# Minibinder variants against a Pol polyprotein

The target is the Pol polyprotein of Plakobranchus ocellatus, possibly just one domain of it.

Target sequence: MAHADFRPPDYLSLQGNVAENWKSWYQQFQNFLTAKEADHKPDTVKIAMLLNCLGPESLERYNNFEFTGEEDRTSYATVIQKFERHYLGMKRTVFSRYQFWTCVKEEGRPF

Starting binder: SRLLQQILVFVNTLKDLNPGLSPKEAVKLAVEYFKDIFGDDDDDDESDEIRDAADRFESAMDGDDFEDLLAAAVSSS

Modelled complex:
């Protein structure tokens, strides 16, 4: 039934393989946002939905995140990256930024 | 109650990230969200409790006591 697609995911489990739990949970959360037509909502509303769906253990983790002067704590993408970095381990995304730069460097052609 | 705590977390998150958002506007957004995800399903006892709580908060938003109700709920959690 379509109602299952409109319900929020269960709280993220921090037991077992947390990295795999995060990947699965986040896919469910993205599906939930799409089902509620919430992708276009302001980032701050999406962060509130995220924290409410993640549960109290992850809310406590969020309260301990530090946002540097370059990071926008009102950005949904930034908050997702904080959780992703935390739960997948401290994998720096330096190589991903490097790959991005090499992929877009083409003789000054506009994108 | 669990619903009240969830509403307060949502409200506090909105206010923390949007300092210019009034408490009344923040609660309205939270109540609309919780009514949308729980209030349309009449088959669950929890859904009935969520609908009742949302209706009480909407009534409080129309009255003079809204800010006092919110403050009291935060204090009791």
């Amino acid at each position: 039934m379509a109602h299952a697609d409109f319900r929020p995911p269960d709280y993220l489990s921090l037991q077992g393989n947390v990295a795999e739990n995060w990947k699965s949970w986040y896919q469910q959360f993205q599906n939930f946002l799409t089902a509620k037509e919430a992708d276009h909502k302001p980032d701050t509303v999406k962060i509130a939905m995220l924290l409410n769906c993640l549960g109290p253990e992850s809310l406590e983790r969020y309260n301990n995140f530090e946002f540097t002067g370059e990071e926008d704590r009102t950005s949904y993408a930034t908050v997702i990256q904080k959780f992703e970095r935390h739960y997948l381990g401290m994998k720096r995304t330096v190589f991903s930024r490097y790959q991005f730069w090499t992929c877009v460097k083409e003789e000054g052609r506009p994108f | 109650s669990r619903l009240l705590q969830q509403i307060l977390v949502f409200v506090n998150t909105l206010k923390d990230l949007n300092p210019g958002l009034s408490p009344k506007e923040a609660v309205k957004l939270a109540v609309e969200y919780f009514k949308d995800i729980f209030g349309d399903d009449d088959d669950d006892d929890e859904s009935d409790e969520i609908r009742d709580a949302a209706d009480r908060f909407e009534s409080a938003m129309d009255g003079d006591d809204f800010e006092d109700l919110l403050a009291a709920a935060v204090s009791s959690s």

All structures and outcomes here come from comparing computed predictions, not from measurements.

## Variant 1

Q: True or false: with arginine in place of Gln6, the binder is predicted to bind less tightly than the baseline (the best design so far, initially the starting binder).

A: False; predicted binding is roughly equal, so the baseline stays. This first-helix position keeps its backbone hydrogen bond to target Asn52, and arginine adds another without evident benefit.

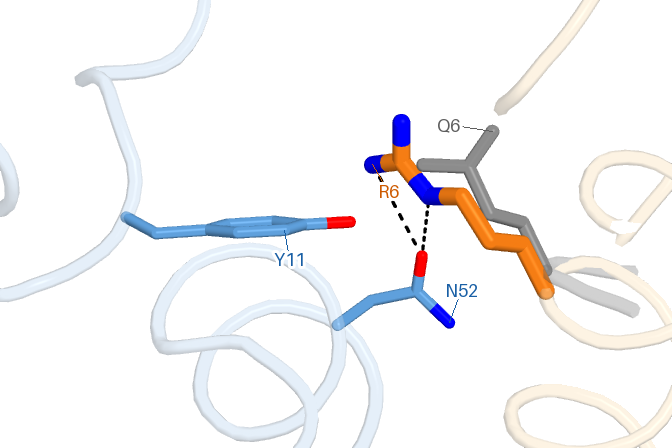
Arginine in place of Gln6 near target Tyr11 and Asn52, with the old side chain gray, the new orange and target residues blue. These views use one predicted model apiece and draw its polar contacts as dashes; the description keeps to bonds found in a majority of the models.

## Variant 2

Q: Is isoleucine in place of Val11 a predicted upgrade?

A: No, it's a sideways move. Neither side chain at this first-helix position makes lasting contact with the target.

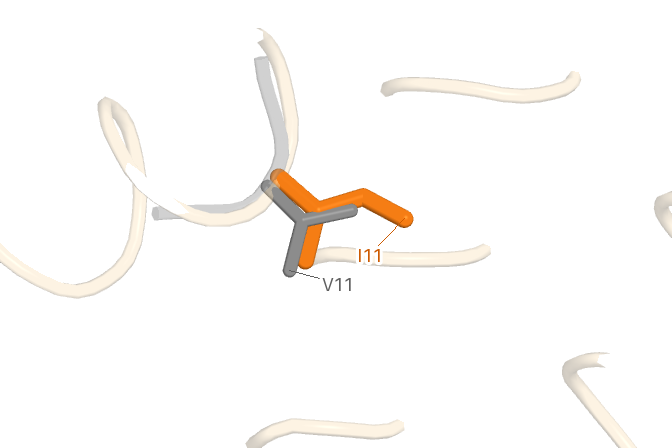
Isoleucine in place of Val11, with no target residue close enough to draw.

## Variant 3

Q: Where does serine in place of Lys28 stand in predicted binding?

A: Level with the baseline. This second-helix position loses a positive charge but has no stable target contact before or after.

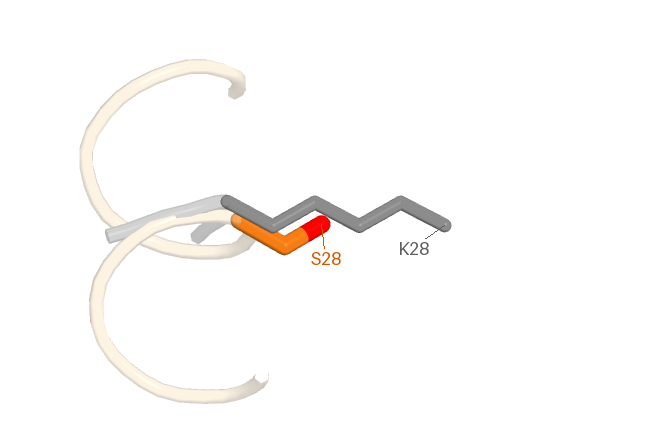
Serine in place of Lys28, with no target residue within drawing range.

## Variant 4

Q: Does serine in place of Asp36 make a better predicted binder?

A: No, they're on par. Serine keeps the second helix's backbone hydrogen bond to target Lys36 but loses the salt bridge and packing there, suggesting that this charge pair is dispensable.

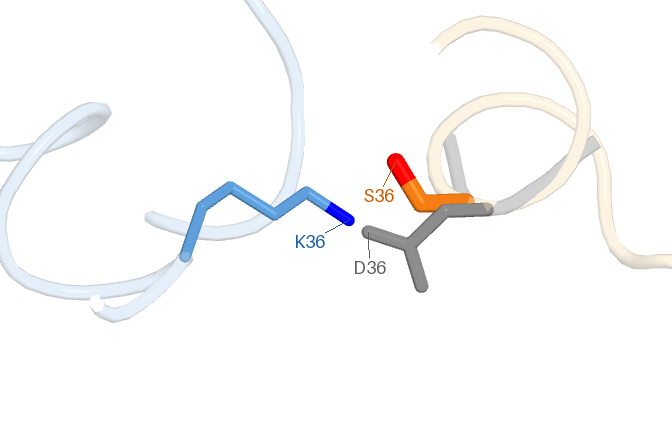
Serine in place of Asp36 beside target Lys36.

## Variant 5

Q: How would leucine in place of Asp44 change predicted engagement?

A: It leaves engagement about the same. The aspartate, in the third helix, only grazes target Arg7, and leucine finds no lasting partner.

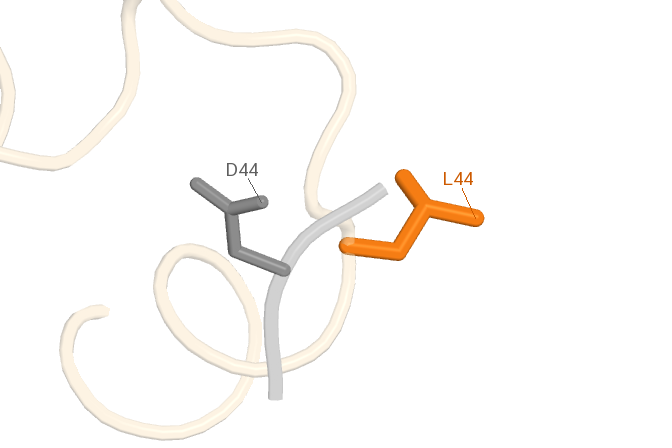
Leucine in place of Asp44, with the old binder overlaid on the new pose and no target residue nearby.

## Variant 6

Q: True or false: asparagine in place of Asp41 is predicted to loosen binding.

A: False; predicted binding is roughly equal. This loop residue's salt bridge to target Arg7 fades to a glancing contact, so it probably contributes little.

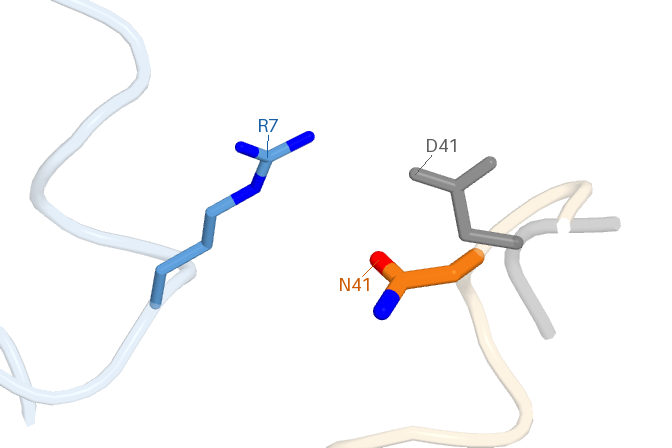
Asparagine in place of Asp41 near target Arg7.

## Variant 7

Q: Is arginine in place of Asp44 a predicted upgrade?

A: No, it's a sideways move. It brings a positive charge near target Arg7, yet the potential repulsion carries no apparent cost.

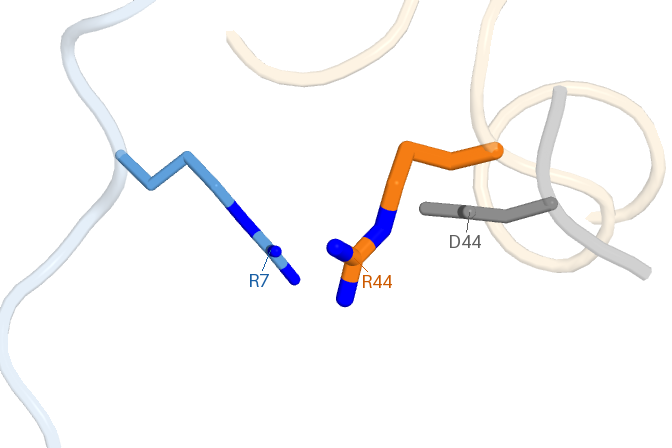
Arginine in place of Asp44 near target Arg7.

## Variant 8

Q: Where does the binder stand with isoleucine in place of Leu3, arginine in place of Gln6, valine in place of Thr13 and glutamate in place of Asp42?

A: Ahead in predicted binding, and it becomes the baseline. In the first helix, Thr13 rests against target Ile47 and Ala48, whereas valine meets Ala48 and Leu51. Trading a hydroxyl for a methyl plausibly suits that nonpolar patch, though valine is never tested alone. Arg6 again adds a hydrogen bond to target Asn52, which makes no difference by itself in variant 1. Positions 3 and 42 have no steady contacts.

Elsewhere, binder Tyr33 moves from target Met49 to Lys41 and Val45, and binder Asp36 loses its polar bonds to target Lys36.

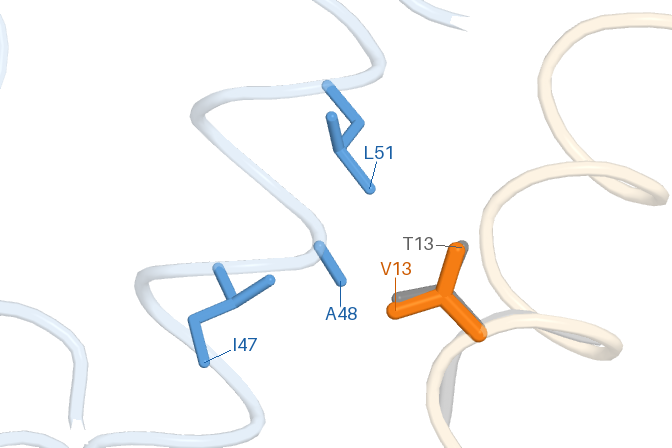
Valine in place of Thr13 among target Ile47, Ala48 and Leu51.

## Variant 9

Q: Is the predicted binder better with glycine in place of Asp16, phenylalanine in place of both Leu17 and Tyr33, and histidine in place of Phe34?

A: No, it's far poorer, with no reliable placement on the target. In the baseline, Asp16 pairs with target Arg73, Leu17 nestles among target Thr44, Ile47, Arg73 and Thr74, Tyr33 meets target Lys41 and Val45, and Phe34 brushes target Asn52. Glycine removes a charge and may loosen the first helix, while a ring could crowd Leu17's site, but no single edit can be blamed.

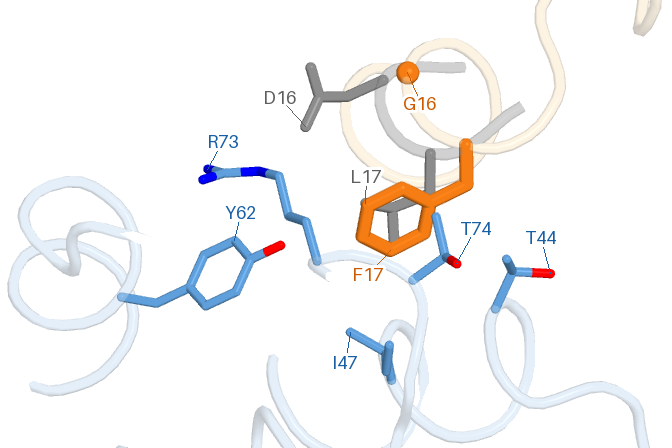
Phenylalanine in place of Leu17 and glycine in place of Asp16, with target Thr44, Ile47, Tyr62, Arg73 and Thr74.

## Variant 10

Q: How would glutamine in place of Val9 and serine in place of Asp36 change predicted engagement?

A: They leave it about the same. Glutamine preserves the first helix's contact with target Leu59 and adds a hydrogen bond to target Asn52, while serine gives up Asp36's salt bridge, now to target Lys41. Gain and loss may cancel, or both may be minor.

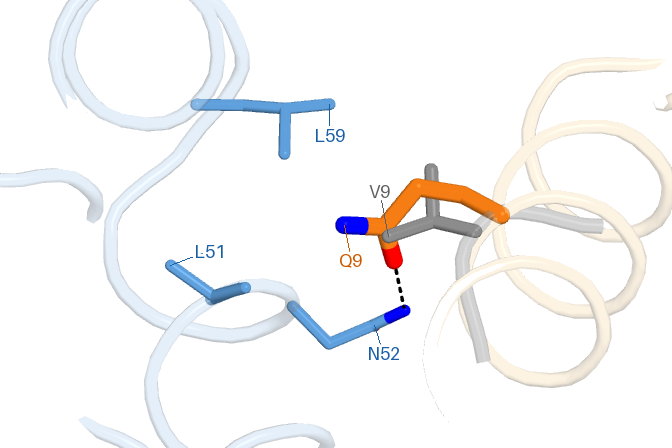
Glutamine in place of Val9 beside target Leu51, Asn52 and Leu59.

## Variant 11

Q: True or false: predicted binding weakens with lysine in place of Arg6, tryptophan in place of Phe10, glutamate in place of Leu17 and asparagine in place of Asp36.

A: True, and greatly; no dependable pose emerges. Baseline Phe10 lies against target Ala48, Met49 and Asn52, where tryptophan may be too bulky. Glutamate puts a charge where Leu17 supplies nonpolar packing. These are likelier causes than the edits at 6 and 36, positions that tolerate other changes, but none is isolated.

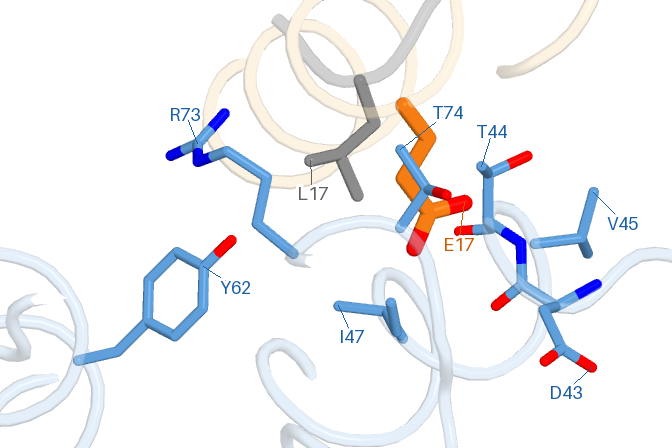
Glutamate in place of Leu17, overlaid on the earlier pose, with target Asp43, Thr44, Val45, Ile47, Tyr62, Arg73 and Thr74.

## Variant 12

Q: Is proline in place of both Gly39 and Asp44 a predicted upgrade?

A: Yes, it's an upgrade and the new baseline. Neither proline holds a target contact, and previously only Asp44 skims target Arg7. The pose shifts, however: binder Tyr33 returns to target Met49, and binder Asp36 regains its bonds to target Lys36. Proline restricts the backbone, so the pair may stiffen the stretch linking the second and third helices, an effect the contacts cannot confirm.

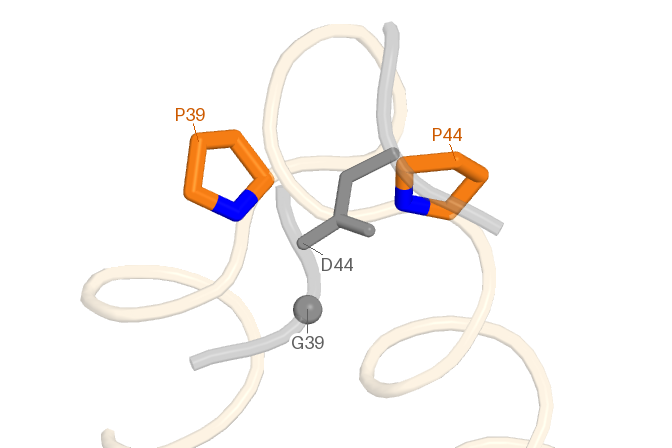
Prolines in place of Gly39 and Asp44, with the old binder overlaid on the new pose and no target residue nearby.

## Variant 13

Q: Where does alanine in place of Phe10 stand in predicted binding?

A: Far behind the baseline. The ring covers target Ala48, Met49 and Asn52, whereas alanine's methyl hardly reaches Ala48 and Asn52. The pose shifts, and binder Asp36 loses its salt bridge to target Lys36. This lone edit suggests that Phe10's broad nonpolar surface anchors the first helix.

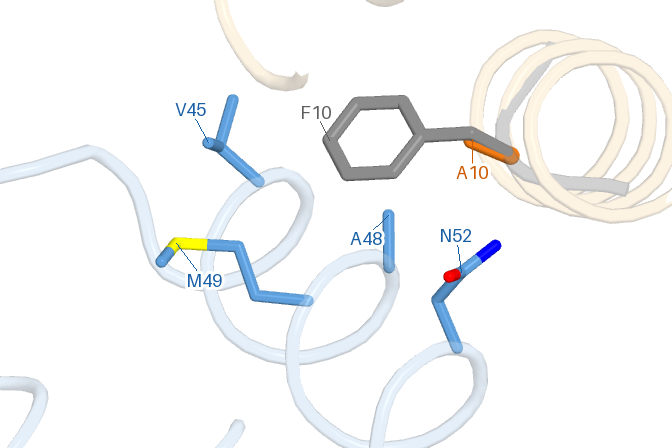
Alanine in place of Phe10, with target Val45, Ala48, Met49 and Asn52.

## Variant 14

Q: Does valine in place of Asp41 make a better predicted binder?

A: Yes, and it becomes the baseline. By now Asp41 has no stable target contact, whereas valine settles against target Pro8. Binder Asp40 gains contact with target Phe6 and a salt bridge to target Lys36, and binder Glu42 leans on target Arg7, which loses its bridge to binder Asp43. Since asparagine changes little here, albeit on an earlier baseline, the gain probably reflects nonpolar contact more than charge removal.

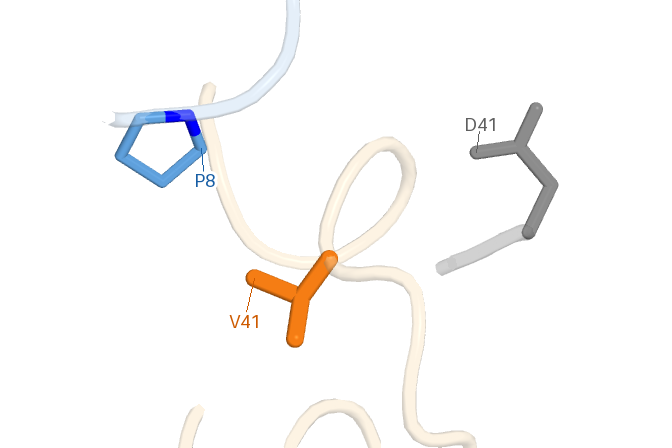
Valine in place of Asp41 beside target Pro8, with the old binder overlaid on the new pose.

## Variant 15

Q: How would isoleucine in place of Val11 change predicted engagement on this baseline?

A: It leaves engagement about the same. The position still lacks a lasting target partner, so the extra carbon has nothing there to grip.

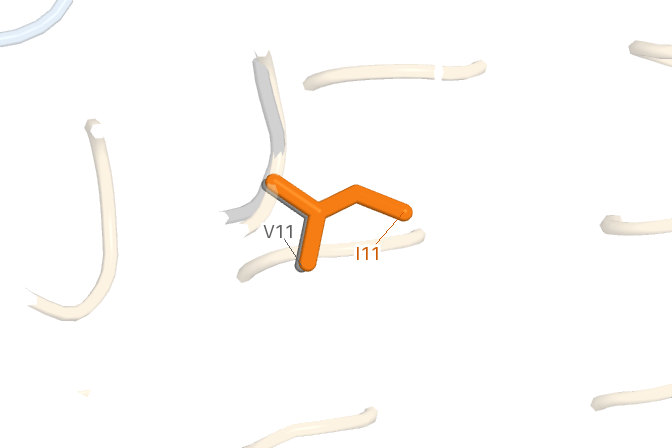
Isoleucine in place of Val11, with no target residue near enough to show.

## Variant 16

Q: True or false: predicted binding weakens with tyrosine in place of Phe10, proline in place of Leu14, glycine in place of Asp16 and leucine in place of Phe34.

A: True, by a wide margin, and no convincing pose remains. Baseline Leu14 sits against target Val45 and Ala48, and proline may break the helix there. Tyrosine adds a hydroxyl at Phe10's largely nonpolar site, glycine cannot pair with target Arg73, and Phe34 has only a faint contact with target Asn52 to lose. Their effects cannot be separated.

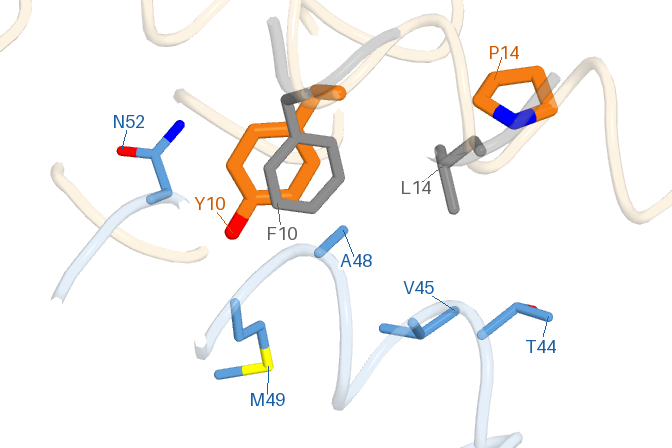
Tyrosine in place of Phe10 and proline in place of Leu14, with target Thr44, Val45, Ala48, Met49 and Asn52.

## Variant 17

Q: Is valine in place of Ile37 a predicted upgrade?

A: No, it's a downgrade, so the baseline stays. Isoleucine reaches from the second helix to target Phe32, while the shorter valine meets target Pro8 instead. Losing that nonpolar reach may explain the drop, although variant 4 loses the Phe32 contact without penalty.

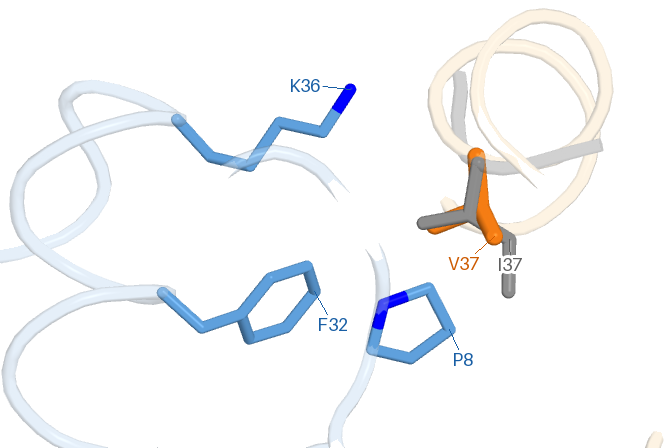
Valine in place of Ile37, with target Pro8, Phe32 and Lys36.

## What this target wants from a binder

The best design is variant 14, which also carries the edits of variants 8 and 12 and is predicted to bind far better than the start.

Final binder: SRILQRILVFVNVLKDLNPGLSPKEAVKLAVEYFKDIFPDVEDPDESDEIRDAADRFESAMDGDDFEDLLAAAVSSS

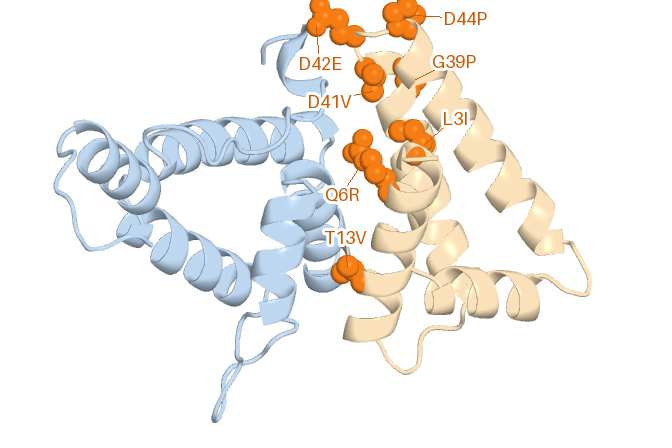
The final complex, with the target pale blue, the binder pale orange and side chains that differ from the start as orange spheres.

The predictions favor a nonpolar face on the first helix. Phe10, over target Ala48, Met49 and Asn52, has the clearest support. Val13, Leu14 and Leu17 extend that face across target Thr44, Val45, Ile47 and Leu51, though they are only edited in groups. Farther along, the predictions favor isoleucine at 37 against target Phe32, valine at 41 against target Pro8, and the prolines at 39 and 44 as a pair.

Polar contacts appear more negotiable: the binder can spare Asp36's salt bridge, and extra hydrogen bonds to target Asn52 bring no clear gain. Asp16's bridge to target Arg73 is never tested alone.

The predictions argue against shrinking Phe10 or Ile37 and, less specifically, against combinations that put extra bulk, charge, glycine or proline on the first helix's binding face.